# Side-chain choices in a minibinder for a bacterial acyltransferase

The target is a bacterial acyltransferase.

Target sequence: MGVWRRTAAYYTWQFLTKHVWFLRVFYETGKTEAYVTFKIWFFQKVLGFNRRVYWPVHYRSTVNLFENIVIGVGSAPGLSPGCYIQGRGRVIIGNYVGIGPNVGIISGGHQLFDFRVPTKGYIKIGNYSWIGMNSVILENVELGDFTIVQAGSVVKKSFKQGYCVIGGNPAVLIKEFPPESHHLFERYKNEYEYIGYMRAHKFAEYRKRYLWF

Starting binder sequence: SEELQEKVDIMLEIVDELAKAMPDSSHPTQMLVRLFAAMATPEEVEEFLRRYRERYGDEEADALEAALRS

A model of the two together, with the target as the first chain:
């Protein structure tokens, strides 16, 4: 949040975003890694950068085949600038996942011997995981809950146990958090839960109608 | 108590790893601390903030506390 000055404009914006129904998303998402600012919304929904993606995405990020990408509450892959989020395979992002700048999520590719035959990969990132800047997550990788990926990592294999720090190229286990720590990361309940631009309770219907899984 | 200190140790270690993973943003640390505060006792939160100040200095701690109040 920084050191934002308290001005009349600041208090006016806070009041409008809290009480005006079509501006509420700016107020209600502000304490998550999936915050919506007016600038992000304007570039995406008015200027058309990543317009069809159902969550906030930076105009310098690219999301391909969002229909194969399911995100959780408070997550927004590509809200940080410079990301490449590919849904060629299925991608599941858990709740409250933080993703740094210039992160690649590459869920599919092509067979080595016939580039016309796509590989249908799968990526799953557990709840409360943090993907450090300049990292790449490759197809068929599953990360458990509370997995911290150090900056600049290339993640080629799964770390399904979660509650760990991984890093490097290729990424390896750096440390594991003790089992007694796991209850410290039980679900945080935000007063307002959003999946992308929509209230979380509306997502099941949206997913059934518009997403491919 | 020993249990309280162990919980705070784990939280500080995770904060260290987040700082390494996301060096240009305090937002991940703020979110993690908010998650901790929602599940922890007031005593655990107070001790975490005290030790956070010892480890990262007054400036960083003041910024974190200010962000958590907003």

All structures and binding effects described here are model predictions, and experiments could show something different.

## 1. S70Q

Problem: Does S70Q, which lengthens the polar side chain at the binder's C-terminus, make a difference?

Solution: Predicted binding is essentially unchanged, and the starting design remains the parent. Ser70 only grazes target Lys31, so there may be little to lose. The model cannot place the glutamine reliably.

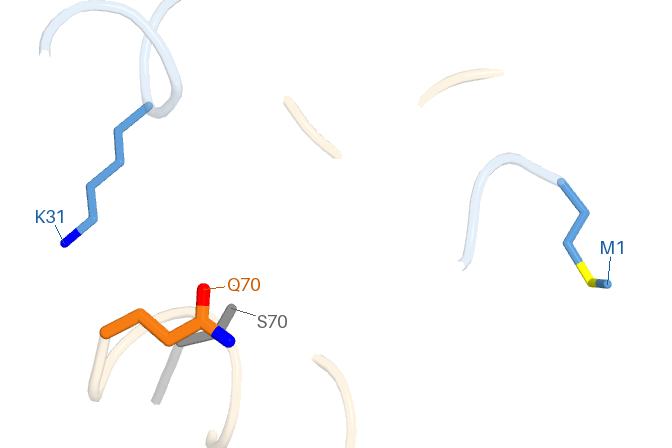
S70Q near target Met1 and Lys31, with the old side chain in gray, the new one in orange and target residues in blue. These views use one predicted model apiece and draw its polar contacts as dashes; the text counts only contacts that most of the models share.

## 2. H27E

Problem: What happens when H27E puts a negative charge on the binder's second helix?

Solution: The mutation is predicted to weaken binding and is dropped. His27 rests against target Glu33, so a glutamate here might be repelled by a like charge. That is only an inference, because the new side chain's position is uncertain.

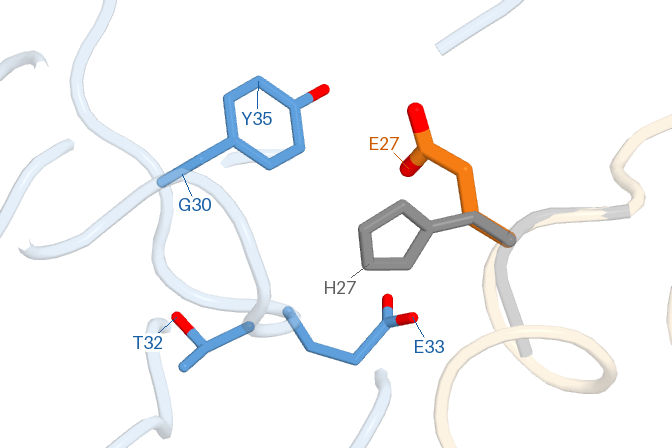
H27E overlaid on the parent's pose, with target Gly30, Thr32, Glu33 and Tyr35.

## 3. H27R

Problem: How does a long, positively charged side chain, H27R, fare at the same position?

Solution: By the model, this candidate is more likely to bind, and it becomes the parent. Where histidine touched target Glu33, arginine hydrogen-bonds to the backbone of target Gly30 and Thr32 and lies against Tyr35. Its reach and its guanidinium group, rich in hydrogen-bond donors, probably suit this loop. The gain comes despite lost packing between binder Glu13 and target Lys175, and between binder Met39 and target Leu184.

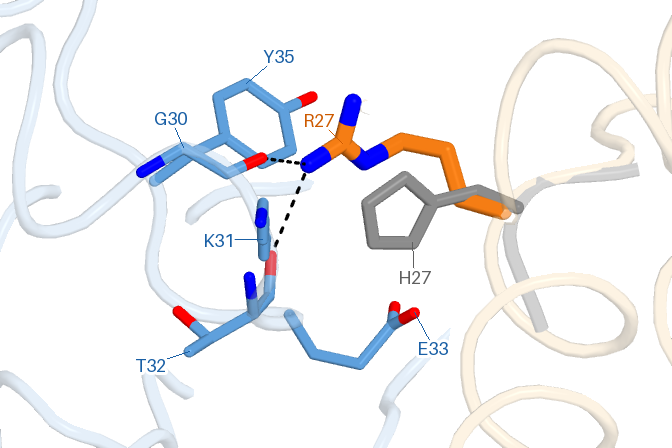
H27R beside target Gly30, Lys31, Thr32, Glu33 and Tyr35.

## 4. P28K

Problem: What does P28K do by trading a rigid ring in the second helix for a flexible, charged chain?

Solution: It is predicted to weaken binding sharply, so proline stays. Pro28 sits against target Trp130, a compact nonpolar ring meeting an aromatic surface. Lysine plausibly spoils that fit, although the model gives no dependable picture of where it goes.

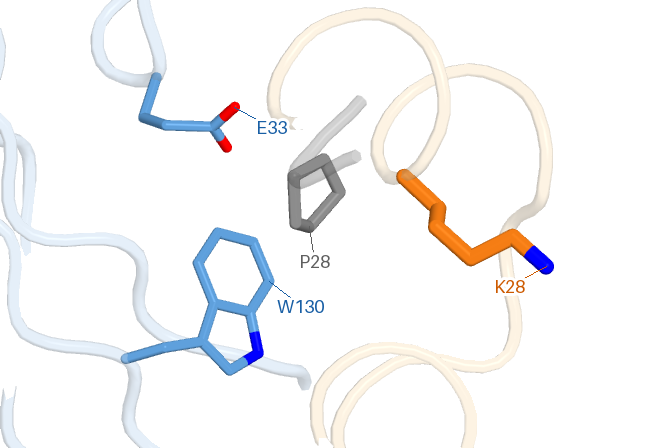
P28K with target Glu33 and Trp130.

## 5. D24F

Problem: How does the loop between the binder's helices respond to an aromatic ring, D24F?

Solution: The model rates this candidate less likely to bind, and it is set aside. Asp24 touches target Pro101. Phenylalanine keeps that contact and reaches target Gly100 and Met133 as well, while binder Glu17 gains packing against target Lys175. These added contacts do not explain the decline; perhaps aspartate better supports the loop's shape.

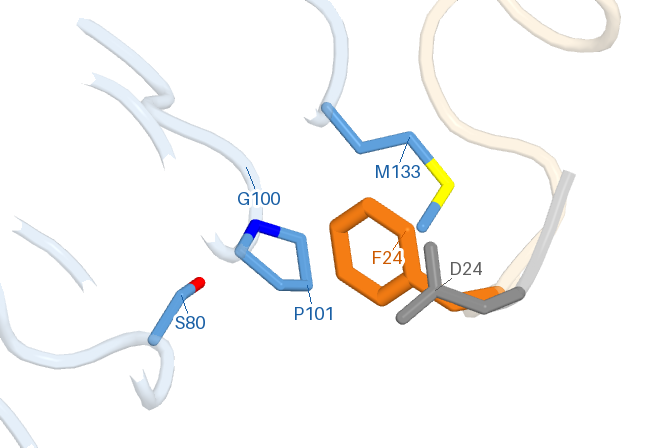
D24F among target Ser80, Gly100, Pro101 and Met133.

## 6. R27P

Problem: What follows when R27P places another proline directly before binder Pro28?

Solution: Predicted binding weakens, and the parent keeps Arg27. Proline's placement is unresolved, but it has no donor with which to replace arginine's hydrogen bonds to target Gly30 and Thr32. That loss is a likely cause.

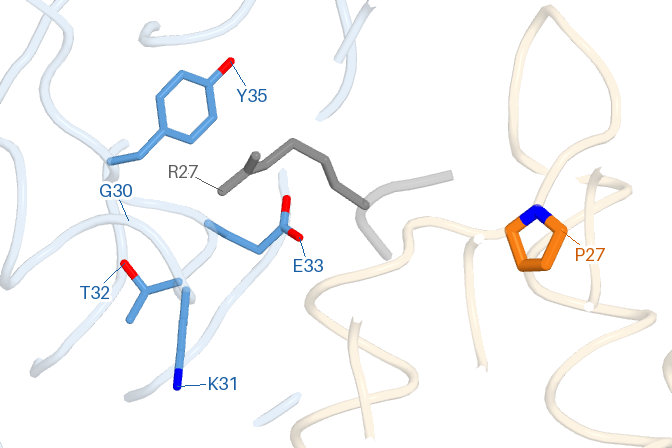
R27P superimposed on the parent's pose, near target Gly30 through Glu33 and Tyr35.

## 7. L4M/I10Q

Problem: What is the effect of L4M/I10Q, a pair of mutations in the first helix?

Solution: Together they are predicted to weaken binding, and neither is kept. Binder position 4 makes no consistent target contact with either side chain. Ile10 nestles against target Pro178 and Ser181, whereas the polar glutamine only skims that patch. Binder Glu17 also loses its salt bridge to target Lys175. Suspicion falls on I10Q, but this candidate cannot separate the mutations.

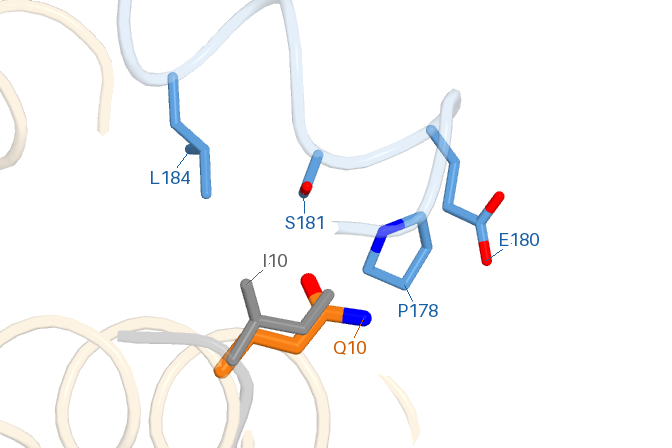
I10Q facing target Pro178, Glu180, Ser181 and Leu184.

## 8. E6R/S70Q

Problem: How does E6R/S70Q perform, pairing a charge reversal in the first helix with the terminal glutamine?

Solution: The pair is predicted to strengthen binding, and both mutations enter the parent. Binder Glu6 had no stable partner, but arginine forms a salt bridge with target Glu180. Binder position 70 makes a backbone hydrogen bond to target Lys31 before and after, and binder Ile10 loses touch with target Ser181. The new charge pairing is the likelier explanation, since S70Q alone made little difference, though on an earlier parent.

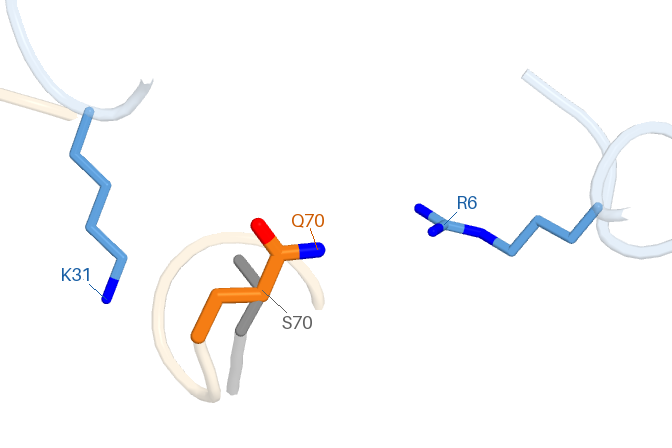
S70Q with the target's Arg6 and Lys31.

## 9. E17L

Problem: What if E17L swaps an acid in the first helix for a hydrophobic side chain?

Solution: Binding becomes far less likely in the model, so Glu17 stays. Glutamate lies against target Val165 and Lys175 and forms a salt bridge with the lysine. Leucine gives these up and touches target Phe177 instead. Binder Met22 and Phe36 also lose contact with target Gly100 and Leu184, respectively. A nonpolar contact seems a poor substitute for the charge pair.

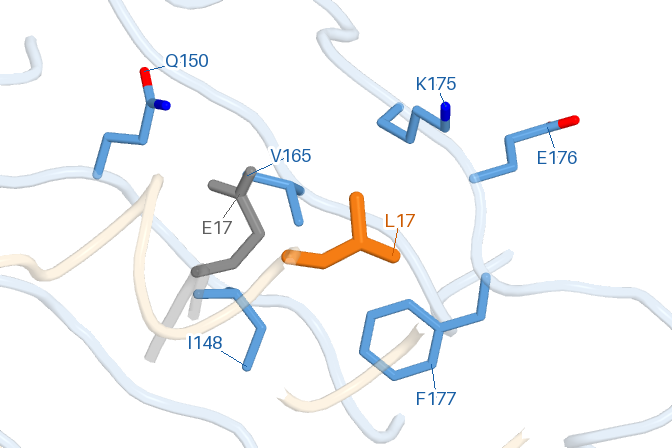
E17L with target residues including Val165, Lys175 and Phe177.

## 10. I10S

Problem: Does it matter if I10S makes this first-helix position small and polar?

Solution: Yes, the model predicts weaker binding, and isoleucine is retained. In this parent Ile10 meets target Pro178 and Glu180, while serine holds no lasting contact. New contacts from binder Arg34 to target Tyr188 and from binder Met39 to target His183 apparently do not compensate. Position 10 seems to need nonpolar bulk, which also fits candidate 7.

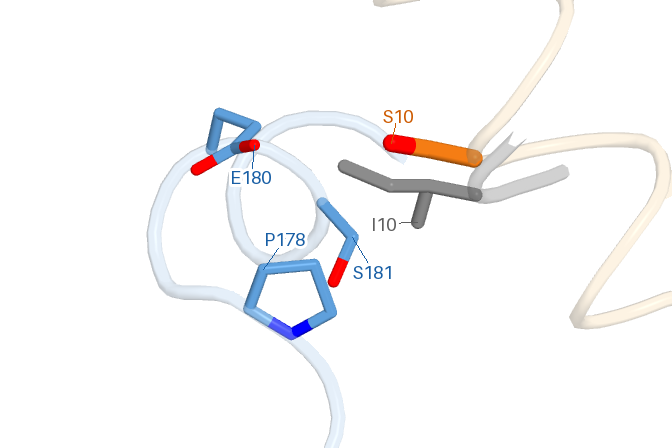
I10S opposite target Pro178, Glu180 and Ser181.

## 11. R27K

Problem: With R27K, how does lysine compare with arginine in the second helix?

Solution: Lysine is predicted to weaken binding and is not adopted. It preserves the positive charge and the contact with target Tyr35, but loses the hydrogen bonds to the backbone of target Gly30 and Thr32. This suggests that arginine's hydrogen-bonding geometry matters beyond its charge.

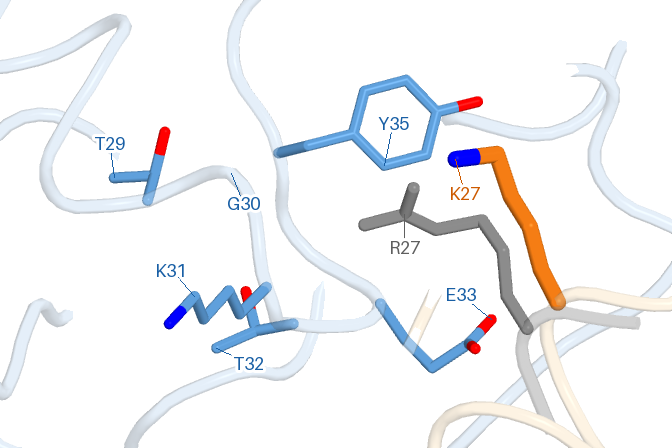
R27K alongside target Thr29 through Glu33 and Tyr35.

## 12. R6K/P23T

Problem: What comes of R6K/P23T, which alters both the first helix and the connecting loop?

Solution: This candidate is much less likely to bind, by the model, and the parent stands. Lysine at binder position 6 loses the salt bridge to target Glu180. Threonine touches target Ala151, where proline touched Met133, and may also loosen the binder's loop. Other contacts shift too, with binder Phe36 moving from target Leu184 to Phe185. Either mutation, or both, could be responsible.

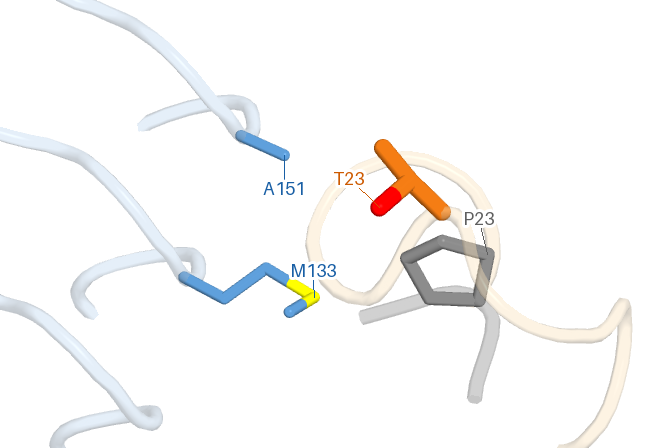
P23T with target Met133 and Ala151, the parent overlaid on the candidate's pose.

## 13. M39R

Problem: What happens when M39R replaces a hydrophobic residue in the second helix with a charged one?

Solution: The mutation is predicted to strengthen binding greatly, making this candidate the parent. Methionine touched target Leu184. Arginine keeps that contact, adds target Phe185, hydrogen-bonds to the backbone of His183 and forms a salt bridge with Glu186. Its nonpolar stem and charged tip appear well matched to a loop that mixes hydrophobic and acidic residues.

Elsewhere, binder Lys7, Leu32 and Leu35 gain contacts with target Leu184, Trp130 and Phe146, respectively, while binder Arg34 leaves target Lys31.

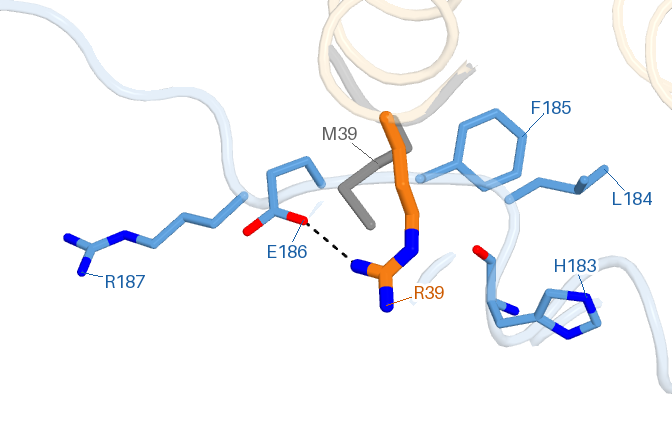
M39R beside target His183, Leu184, Phe185, Glu186 and Arg187.

## 14. I10M/A21S

Problem: How does the first helix take I10M/A21S, which brings in an unbranched hydrophobic chain and a hydroxyl?

Solution: The combination is predicted to weaken binding and is discarded. Met10 keeps target Pro178 and Ser181 but loses isoleucine's contacts with Glu180 and Leu184. Ser21 retains the backbone hydrogen bond to target Met133 and adds contact with Gln150. Among other shifts, binder Glu17 loses its salt bridge to target Lys175, and binder Leu35 its backbone hydrogen bond to target Glu186. These losses may explain the result, but neither mutation can be singled out.

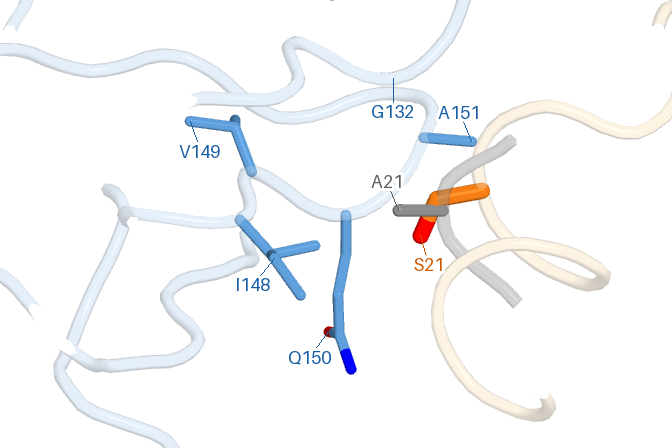
A21S near target Gly132 and Ile148 through Ala151.

## 15. R34W

Problem: What does a large aromatic side chain, R34W, do in the second helix?

Solution: The model finds binding less likely, so Arg34 remains. Both side chains lean on target Tyr188, and the contacts offer no clear reason for the difference.

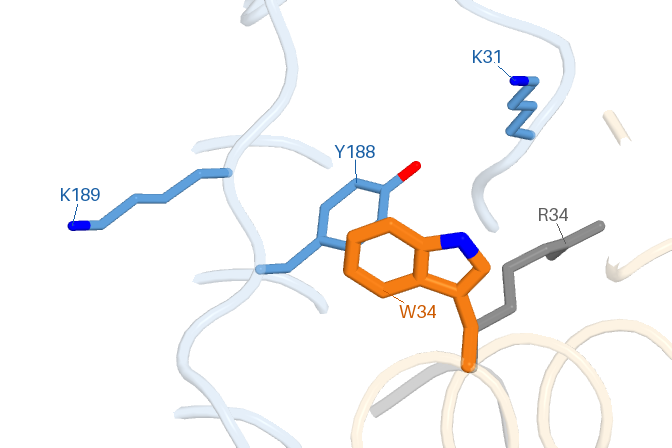
R34W with target Lys31, Tyr188 and Lys189.

## 16. A38P

Problem: How does A38P, a proline further along the second helix, affect the design?

Solution: Weaker binding is predicted, and alanine is kept. Ala38 sits against target Glu186, which proline only brushes. Contacts also rearrange farther away, including the loss of binder Leu32 against target Trp130. Proline lacks the backbone NH that a helix uses for hydrogen bonding, so distortion is a plausible cause.

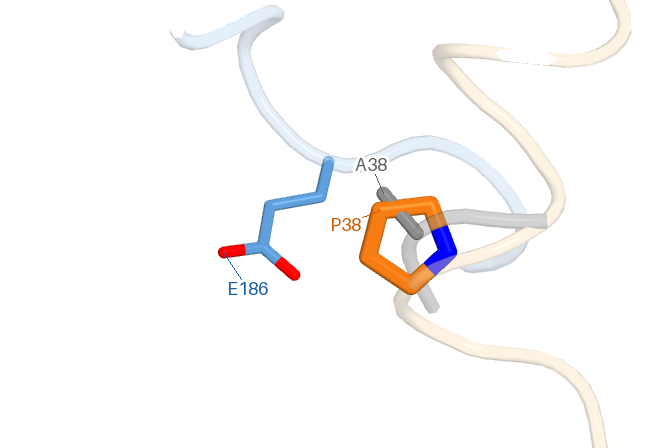
A38P next to target Glu186.

## 17. E17D/R27K

Problem: What results from E17D/R27K, which shortens a side chain on each helix while preserving both charges?

Solution: The pair is predicted to weaken binding, leaving the parent unchanged. Asp17 still touches target Val165 and forms the salt bridge to Lys175, but no longer lies snugly against that lysine. Lys27 makes only glancing contact with the target loop that arginine hydrogen-bonds to. R27K was unfavorable alone and may account for the result, so aspartate's own effect is unknown.

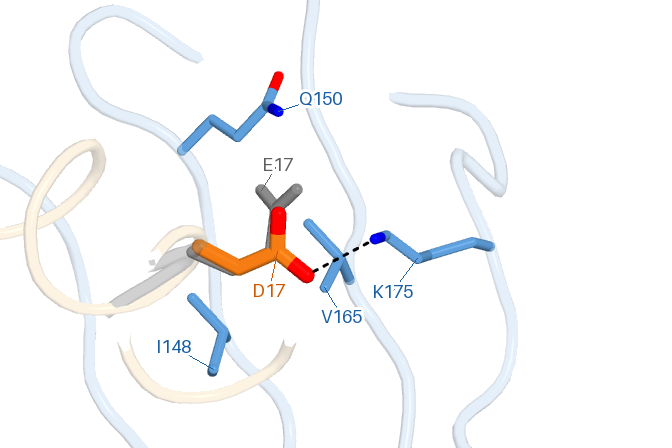
E17D among target Ile148, Gln150, Val165 and Lys175.

## What this target wants from a binder

Candidate 13 is the best design overall. It carries E6R/H27R/M39R/S70Q and is, by the model, far more likely to bind than the starting design, with a confidently predicted interface.

Final binder sequence: SEELQRKVDIMLEIVDELAKAMPDSSRPTQMLVRLFAARATPEEVEEFLRRYRERYGDEEADALEAALRQ

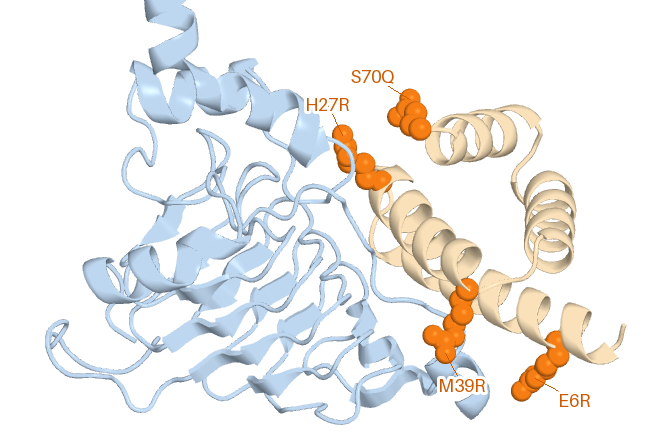
The final complex, with the target in pale blue, the binder in pale orange and side chains that differ from the start as orange spheres.

The predictions favor a nonpolar center. Binder Leu18, Met22, Pro28 and Leu32 gather around target Trp130, while binder Met11, Ile14, Leu32, Leu35 and Phe36 cover target Phe185. Of these, only Pro28 is varied, and lysine there is strongly disfavored. At binder position 10, isoleucine appears the best fit for the patch around target Pro178.

Around that center, the predictions favor charged side chains that reach specific partners. Binder position 39 suits arginine, which engages target His183 through Glu186, and so does position 27, which bonds to the backbone of target Gly30 and Thr32. Binder position 17 suits glutamate, opposite target Lys175. Arginine at binder position 6 probably helps through target Glu180, though that evidence comes from paired mutations.

The model argues against replacing Glu17 with leucine, shrinking Ile10 to serine, treating lysine as equivalent to Arg27, or introducing proline at binder position 27 or 38. It also disfavors the aromatic rings tried at binder positions 24 and 34, even though phenylalanine at 24 touches more of the target.